Supplementary note: stepwise residue replacements in a three-helix minibinder against a bacterial sensor histidine kinase

The target, a sensor histidine kinase from Alphaproteobacteria (possibly one domain of it), has the sequence: MEELRTLALSNAGQLELIYSPVDLADAVGAAVTGLEAELTAAGITLTRALGQAKTRADQMRIRQACVAVLENCLRYAPQSHVHVETRTEGDDVVFRCSDTGPGLVPENQARAFDRFWRADESRARSSGGSGLGLPIVRAIARAHGGDARIVPQETPGLTLEIRLPQHPAAVGKTGD

The starting minibinder, 63 residues long, has the sequence: SSEVFRRLKRLARRLAEAGATLEEFQELMDEFLDFVPPELEPSYIIIVEEIIYLFMEFAAEQQ

In silico complex, binder last:
């Protein structure tokens, strides 16, 4: 335990992102294709409206975030409909993923990005995964100068949003 | 940094070989993340997620 505390405090373990041109439409499309069998097996139907959403980002990490969003649907919204959308909004690019599953009550929405938090402790614990699903989505978004959030809605289901700057102010390494 | 990743990977292997459960390892990683400076938390969460998946692989090898 003391060794772990020392490691956390003594080392600047900042992950270095490798920035390249990325279109969120392509990243989301690839994630959907890569999970198509799992989505079908879970009884999920999917629609998409993937508008151009170009930014500079770490392609591998953005793909990781898109997959984590869809895996959240696989785990908590089986037998539902999922809609994925990408677009440019002013100075931002946006990915939204909406499901028609059970959603989260307001108090659980406030905790959905907490590390290792589970809406149904017994089911989430037994379903596998790292326990960092939505936390990883927000961590990746924040590492890019953006954020992730739950979009308020009155209908059943959950809408997750990743929002990134179209032109990040500071970049790490470039992959160009 | 690669040093943080390497040390956490070694810990994950040792604990998997010692029979730690996924829940016990997740609790340890949550405690680790509590000590990470807030500005580095996004980077460390990304690292720890990969480490947890490695722990699962190491634990599966013990069966």
């Amino acid at each position: 335990m003391e060794e772990l505390r020392t490691l956390a405090l003594s080392n600047a373990g900042q992950l270095e992102l490798i920035y390249s041109p990325v279109d969120l439409a392509d990243a989301v499309g690839a994630a959907v294709t890569g999970l198509e069998a799992e989505l079908t097996a879970a009884g999920i139907t999917l629609t998409r409206a993937l508008g151009q959403a170009k930014t500079r980002a770490d392609q591998m990490r953005i793909r990781q975030a898109c997959v984590a969003v869809l895996e959240n649907c696989l785990r908590y919204a089986p037998q539902s409909h999922v809609h994925v959308e990408t677009r440019t909004e002013g100075d931002d690019v946006v990915f939204r993923c909406s499901d028609t599953g059970p959603g989260l009550v307001p108090e659980n929405q406030a905790r959905a990005f907490d590390r290792f938090w589970r809406a149904d402790e017994s089911r989430a614990r037994s379903s596998g995964g790292s326990g960092l699903g939505l936390p990883i989505v927000r961590a990746i978004a924040r590492a890019h100068g953006g954020d992730a959030r739950i979009v308020p809605q009155e209908t059943p289901g959950l809408t997750l949003e990743i929002r990134l700057p179209q032109h990040p102010a500071a970049v790490g390494k470039t992959g160009d | 940094s690669s040093e943080v990743f390497r040390r956490l990977k070694r810990l994950a292997r040792r604990l998997a070989e010692a029979g730690a459960t996924l829940e016990e390892f997740q609790e340890l990683m949550d405690e680790f993340l509590d000590f990470v400076p807030p500005e580095l938390e996004p980077s460390y969460i990304i690292i720890v997620e990969e480490i947890i998946y490695l722990f699962m692989e190491f634990a599966a090898e013990q069966q």

Sensor histidine kinases help bacteria respond to their surroundings by passing on a phosphate signal. The site on this one joins two helical surfaces. The first, near the start of the chain, offers Leu4, Leu7, Ala8 and Leu15; the second offers Pro135, Ile136, Ala139 and Ile140. Between them lie loop residues Arg115, Phe116, Ser130 and Leu132, of which Arg115 carries a positive charge.

In the starting model, the binder's helix 1 sets Val4 and Leu8 against target Leu7. Helix 2 places Phe32 on Leu4, Leu7 and Ala8, while Asp30 and Asp34 form salt bridges with Arg115. Helix 3 lines up Ile45, Ile46, Glu49 and Ile52 along the second surface and the loops. All structures and effects described here are computed from modelled interfaces; none is measured by experiment. Each step applies its replacements to the current lead, which at first is the starting design.

The first step is p.Phe35Gln, on helix 2 of the binder, where the phenylalanine lies against target Arg5. Computed binding is essentially unchanged, and the starting design remains the current lead. The glutamine still rests on Arg5. Probably this contact depends little on an aromatic ring, since a flexible polar chain can also lie along an arginine.

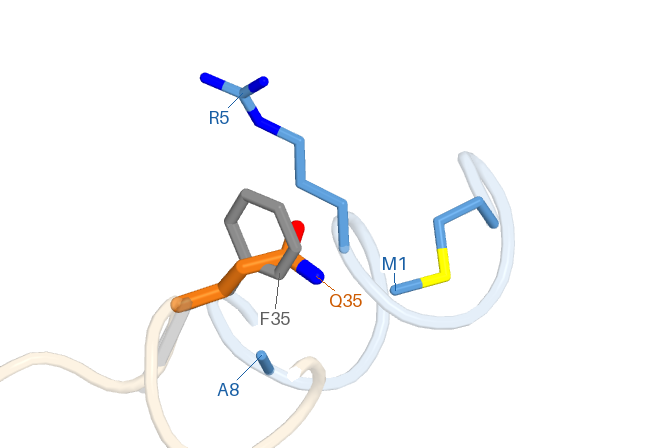
Close-up of p.Phe35Gln with target residues Met1, Arg5 and Ala8, showing the old side chain in gray, the new one in orange and the target in blue. These views use one predicted model apiece and draw its polar contacts as dashes; the description keeps to bonds found in a majority of the models.

Next comes p.Glu41Tyr, at the start of helix 3, where the glutamate forms a salt bridge with target Arg115. The variant comes out ahead in the prediction and becomes the current lead. The tyrosine hydrogen-bonds to Arg115 and also covers Arg115 and Ala139. Nearby, binder Tyr44 gains a hydrogen bond to target Ser10, while Ile46 loses its contact with Leu15. A likely reason is that an aromatic ring with a hydroxyl offers both surface and polarity to the arginine, where the glutamate relies on charge.

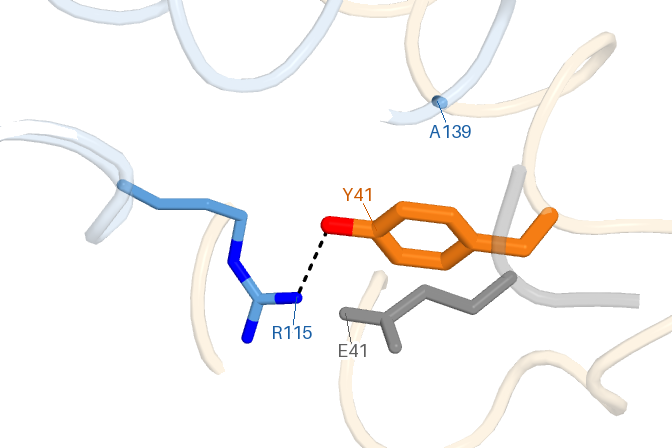
Close-up of p.Glu41Tyr with target residues Arg115 and Ala139.

The third step returns to the same position with p.Tyr41Asp, replacing the tyrosine that now hydrogen-bonds to Arg115 and lies over Arg115 and Ala139. Computed binding goes down sharply, so the tyrosine stays in the current lead. The aspartate only grazes Arg115, and binder Ile45 loses its contacts with Arg115 and Leu132. The acid's charge suits an arginine, but its side chain is probably too short to replace what the tyrosine provides.

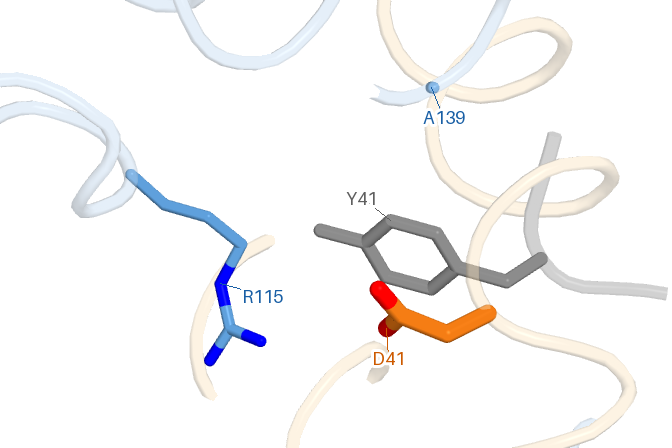
Close-up of p.Tyr41Asp with target residues Arg115 and Ala139.

On helix 2, p.Asp30Glu replaces a residue that meets Arg115 twice, through a backbone hydrogen bond and a side-chain salt bridge, and also touches target Phe116. The replacement is computed to be strongly unfavorable, and the current lead is kept. The model no longer settles on a trustworthy placement, so no new contacts can be read. Because glutamate keeps the negative charge, its extra length is the likelier problem.

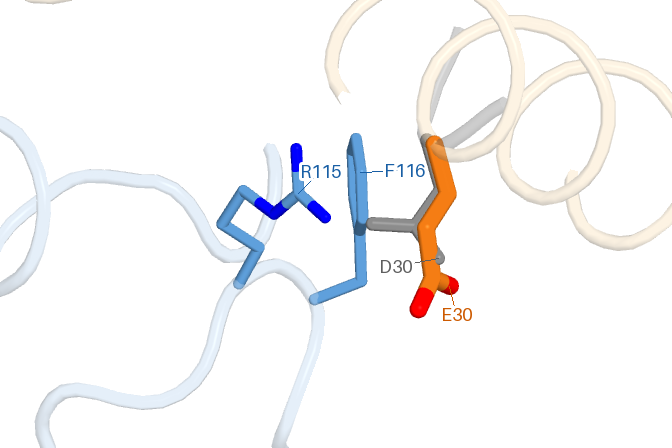
Close-up of p.Asp30Glu with target residues Arg115 and Phe116.

Two replacements are made together in the fifth step: p.Asp34Tyr, removing a salt bridge with Arg115 from helix 2, and p.Leu40Tyr, at the start of helix 3, where the leucine sits on target Gln14. The pair is expected to be a much weaker binder, and the current lead stands. Tyr34 finds no lasting partner on the target, whereas Tyr40 reaches Ala12, Gly13 and Glu16. The whole binder shifts, and Gln26 loses its hydrogen bond to the backbone of Ser130. Loss of the charge pairing at 34 and added bulk at 40 may both contribute; the step cannot separate them.

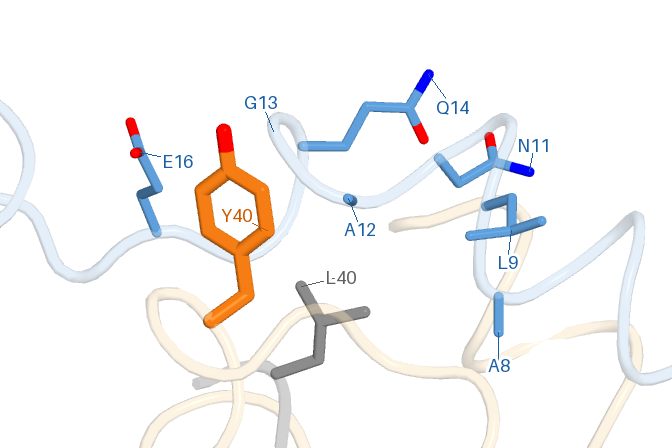
Close-up of p.Leu40Tyr with target residues Ala8, Leu9, Asn11, Ala12, Gly13, Gln14 and Glu16.

The sixth step pairs p.Glu49Asn with p.Tyr53Glu, both on helix 3. Glu49 hydrogen-bonds to target Ser130 and lies against Ser130, Leu132 and Ile136; Tyr53 hydrogen-bonds to the backbone of Ser130 and covers that residue. Together they come out behind in the prediction, and the current lead is unchanged. Asn49 keeps the hydrogen bond and its contacts with Leu132 and Ile136, but Glu53 has no stable contact. Losing the aromatic surface at 53 is a plausible cause, although neither replacement is tested alone.

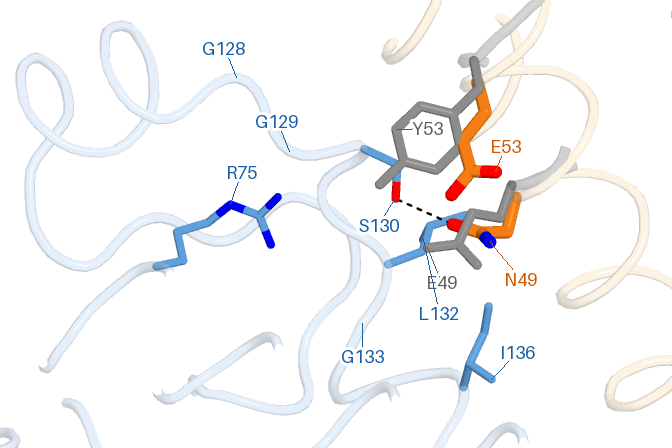
Close-up of p.Glu49Asn and p.Tyr53Glu with target residues Arg75, Gly128, Gly129, Ser130, Leu132, Gly133 and Ile136.

Further along the series, p.Tyr44Arg and p.Ile47Thr are introduced together on helix 3. Tyr44 lies on target Ala8 and Gly13 and hydrogen-bonds to Ser10, while Ile47 has no lasting contact with the target. Computed binding drops by a large margin, and neither replacement is carried forward. No reliable placement emerges, so the new contacts are unknown. A charged arginine in place of an aromatic ring beside small residues may be costly, but a contribution from Thr47 cannot be excluded.

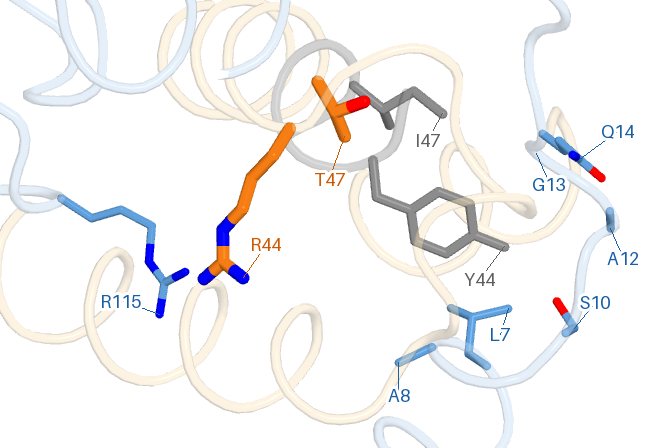
Close-up of p.Tyr44Arg and p.Ile47Thr, laid onto the earlier design's pose, with target residues Leu7, Ala8, Ser10, Ala12, Gly13, Gln14 and Arg115.

The eighth step, p.Phe32Tyr, adds a single hydroxyl to a helix 2 side chain that rests on target Leu4, Leu7 and Ala8. The variant falls far behind in the prediction, and Phe32 is retained. Its position on the target cannot be modelled with confidence. The surroundings of the ring are entirely nonpolar, so the added polar group is probably poorly accommodated.

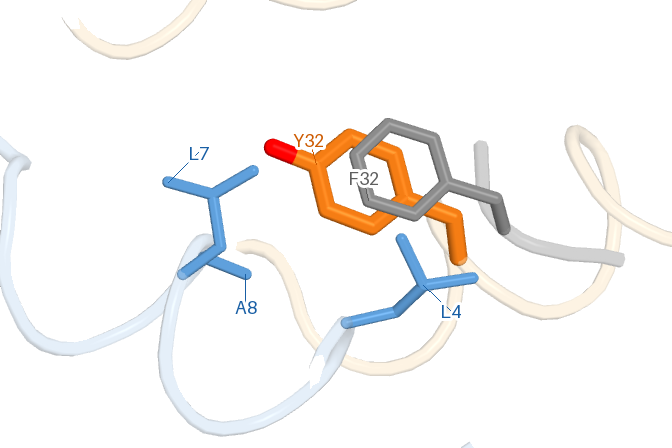
Close-up of p.Phe32Tyr with target residues Leu4, Leu7 and Ala8.

Position 35 is then revisited with p.Phe35Gln alongside p.Asp34Ser. In the current lead, Phe35 touches target Met1 and Arg5, and Asp34 holds a salt bridge with Arg115. The double variant is expected to be a far weaker binder and is set aside. It has no dependable pose to inspect. Since p.Phe35Gln alone makes little difference in the starting design, the loss of negative charge at 34 is the likelier cause, though the background has changed since then.

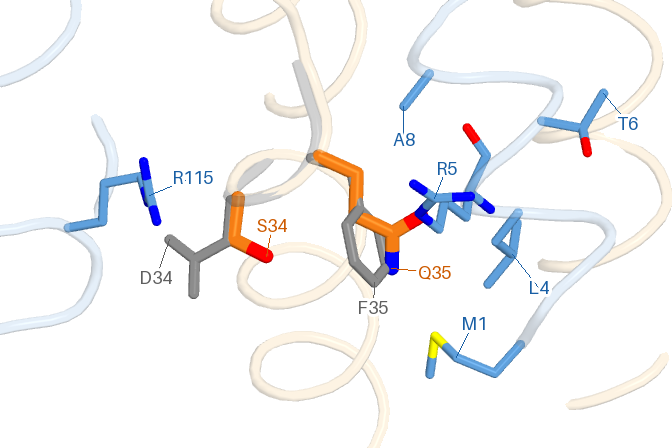
Close-up of p.Phe35Gln and p.Asp34Ser, laid onto the earlier design's pose, with target residues Met1, Leu4, Arg5, Thr6, Ala8 and Arg115.

In the tenth step, p.Ile45Val trims one carbon from a helix 3 side chain that touches target Arg115, Leu132, Pro135 and Ile136. The change is computed to be strongly unfavorable, leaving the current lead in place. Val45 still meets Leu132 and Ile136 but loses Arg115 and Pro135. The smaller side chain probably fills this nonpolar spot less completely, even though the chemistry is otherwise alike.

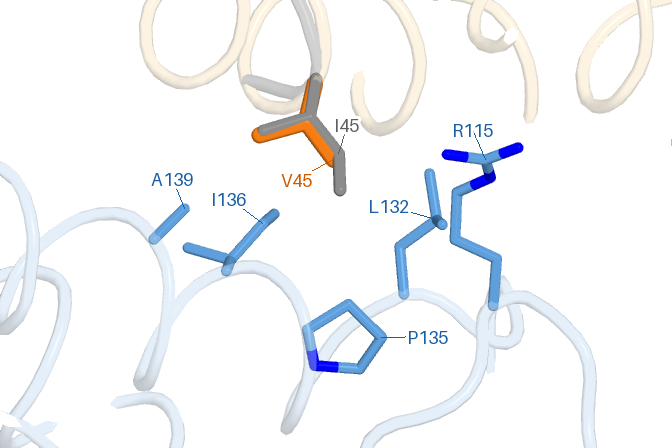
Close-up of p.Ile45Val with target residues Arg115, Leu132, Pro135, Ile136 and Ala139.

The eleventh step moves to the beginning of helix 1 with p.Ser2Val, where the serine makes no lasting contact with the target. The prediction barely moves, and the serine is kept. The valine makes no lasting contact either, which fits a position outside the working interface.

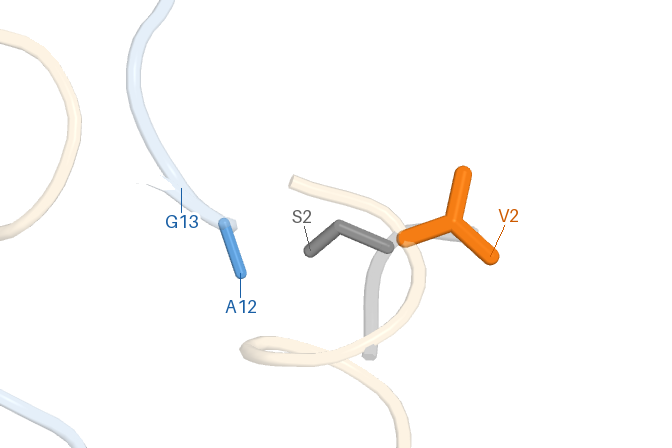
Close-up of p.Ser2Val with target residues Ala12 and Gly13.

Asp30 is replaced again, this time by p.Asp30Leu. The aspartate still has its backbone hydrogen bond and salt bridge to Arg115 and its contact with Phe116. Computed binding falls heavily, and Asp30 remains. As with the glutamate variant, the model gives no reliable placement. Leucine cannot pair with the arginine's charge; taken with the earlier result, this suggests that the position needs an acid, and a short one.

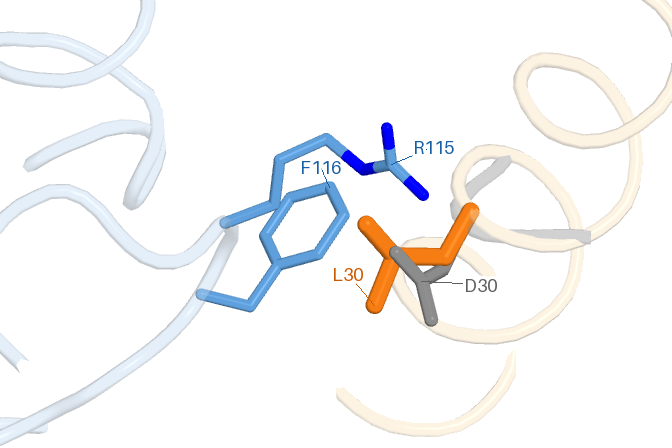
Close-up of p.Asp30Leu, laid onto the earlier design's pose, with target residues Arg115 and Phe116.

The next replacement, p.Leu33Trp, is also on helix 2, where the leucine lies against target Arg115. It comes out far behind in the prediction, so the leucine stays. The variant has no trustworthy pose. Tryptophan is much larger than leucine, and the space here is probably too tight for it.

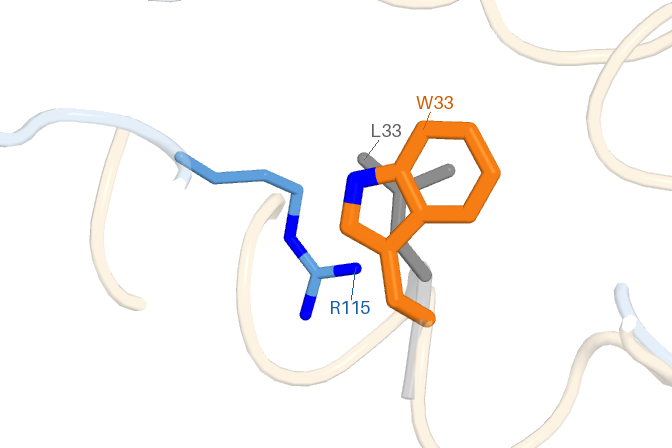
Close-up of p.Leu33Trp, laid onto the earlier design's pose, with target residue Arg115.

The fourteenth step, p.Leu28Glu, places a charged side chain on helix 2 where the leucine touches target Leu4. The variant is expected to be a stronger binder and becomes the current lead. Glu28 has only a marginal contact with Leu4, and Phe35 loses Met1, while Tyr53, away on helix 3, gains a hydrogen bond to target Arg75. These contacts do not clearly explain the gain; they show only that a nonpolar side chain is not required at 28.

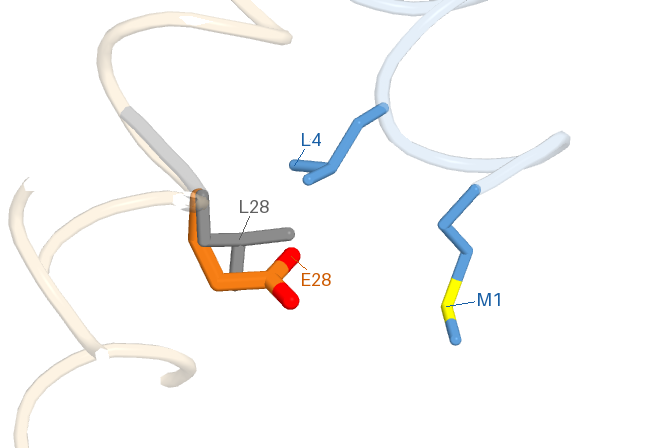
Close-up of p.Leu28Glu with target residues Met1 and Leu4.

Another paired step combines p.Glu31Arg on helix 2 with p.Tyr44Val on helix 3. Glu31 is only marginally in contact with target Met1, while Tyr44 lies on Ala8 and hydrogen-bonds to the backbone of Ser10. Computed binding goes up, and both replacements enter the current lead. Arg31 still just reaches Met1, and Val44 just reaches Leu15. Elsewhere, Glu3 gains Leu7, Leu8 exchanges Leu7 for Leu4, and Phe32 gains Met1 but loses Leu7. The direct contacts do not explain the improvement, nor can it be assigned to either replacement.

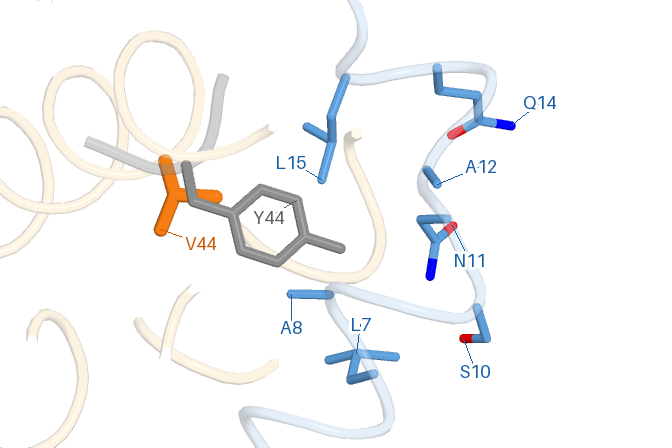
Close-up of p.Tyr44Val with target residues Leu7, Ala8, Ser10, Asn11, Ala12, Gln14 and Leu15.

The sixteenth step, p.Leu33Arg, again replaces the leucine that lies against target Arg115. Computed binding worsens greatly, and the current lead is retained. Arg33 has no stable target contact, the binder shifts, and Asp30 loses its backbone hydrogen bond to Arg115. Placing a second positive charge near Arg115 is probably unfavorable.

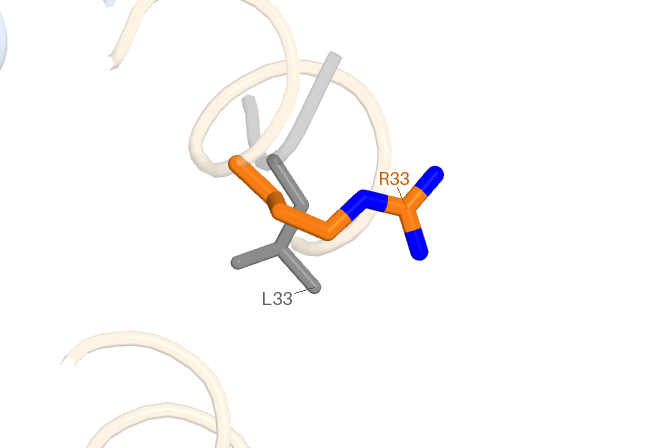
Close-up of p.Leu33Arg, with the old binder laid onto the new pose and no target residue close enough to be drawn.

The best design overall is therefore the one carrying p.Leu28Glu, p.Glu31Arg, p.Glu41Tyr and p.Tyr44Val, and it is computed to be far ahead of the starting design. Its modelled interface is confident, although whether it binds in reality is unknown. Its sequence is: SSEVFRRLKRLARRLAEAGATLEEFQEEMDRFLDFVPPELYPSVIIIVEEIIYLFMEFAAEQQ

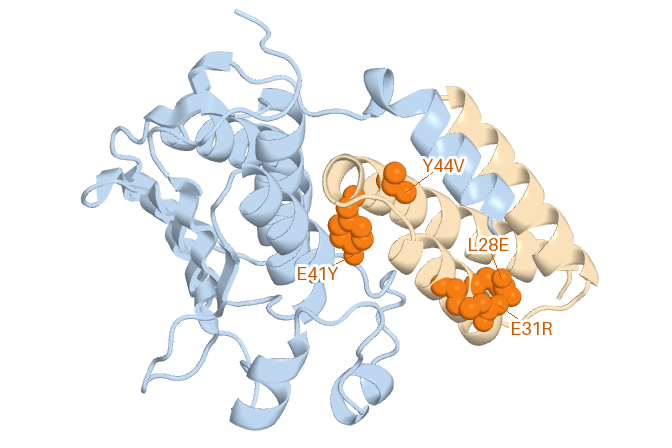
The whole final complex, with the target in pale blue, the binder in pale orange and the side chains that differ from the start as orange spheres.

Taken together, the predictions favor a binder that surrounds target Arg115 with complementary groups. Position 30 favors aspartate specifically, since both a longer acid and a nonpolar side chain fare much worse. Aspartate also appears valuable at 34, but both tests there include a second replacement. At 41, tyrosine is preferred to glutamate, and aspartate is a poor substitute for it. Position 33 favors leucine: neither a bulky tryptophan nor a positively charged arginine is tolerated in the models.

The nonpolar surfaces want close-fitting, nonpolar side chains. Phenylalanine at 32 serves the patch around Leu4, where even one added hydroxyl is predicted to be costly, and isoleucine at 45 serves Leu132, Pro135 and Ile136 better than valine. Near Ser130, Glu49 and Tyr53 are best kept together, as their joint replacement is unfavorable and their separate roles are unresolved. Leucine at 40 also seems the safer choice, with the same kind of doubt.

Other positions leave more freedom. Position 2 appears neutral, and 35 accepts glutamine in the starting design. Glutamate is favored over leucine at 28. Arginine at 31 and valine at 44 are favored as a pair, whereas arginine at 44 is doubtful, having been tested only with a change at 47. What the predictions advise against is chiefly a lost or lengthened acid facing Arg115, positive charge or excess bulk at 33, and polar groups or gaps where the target is nonpolar.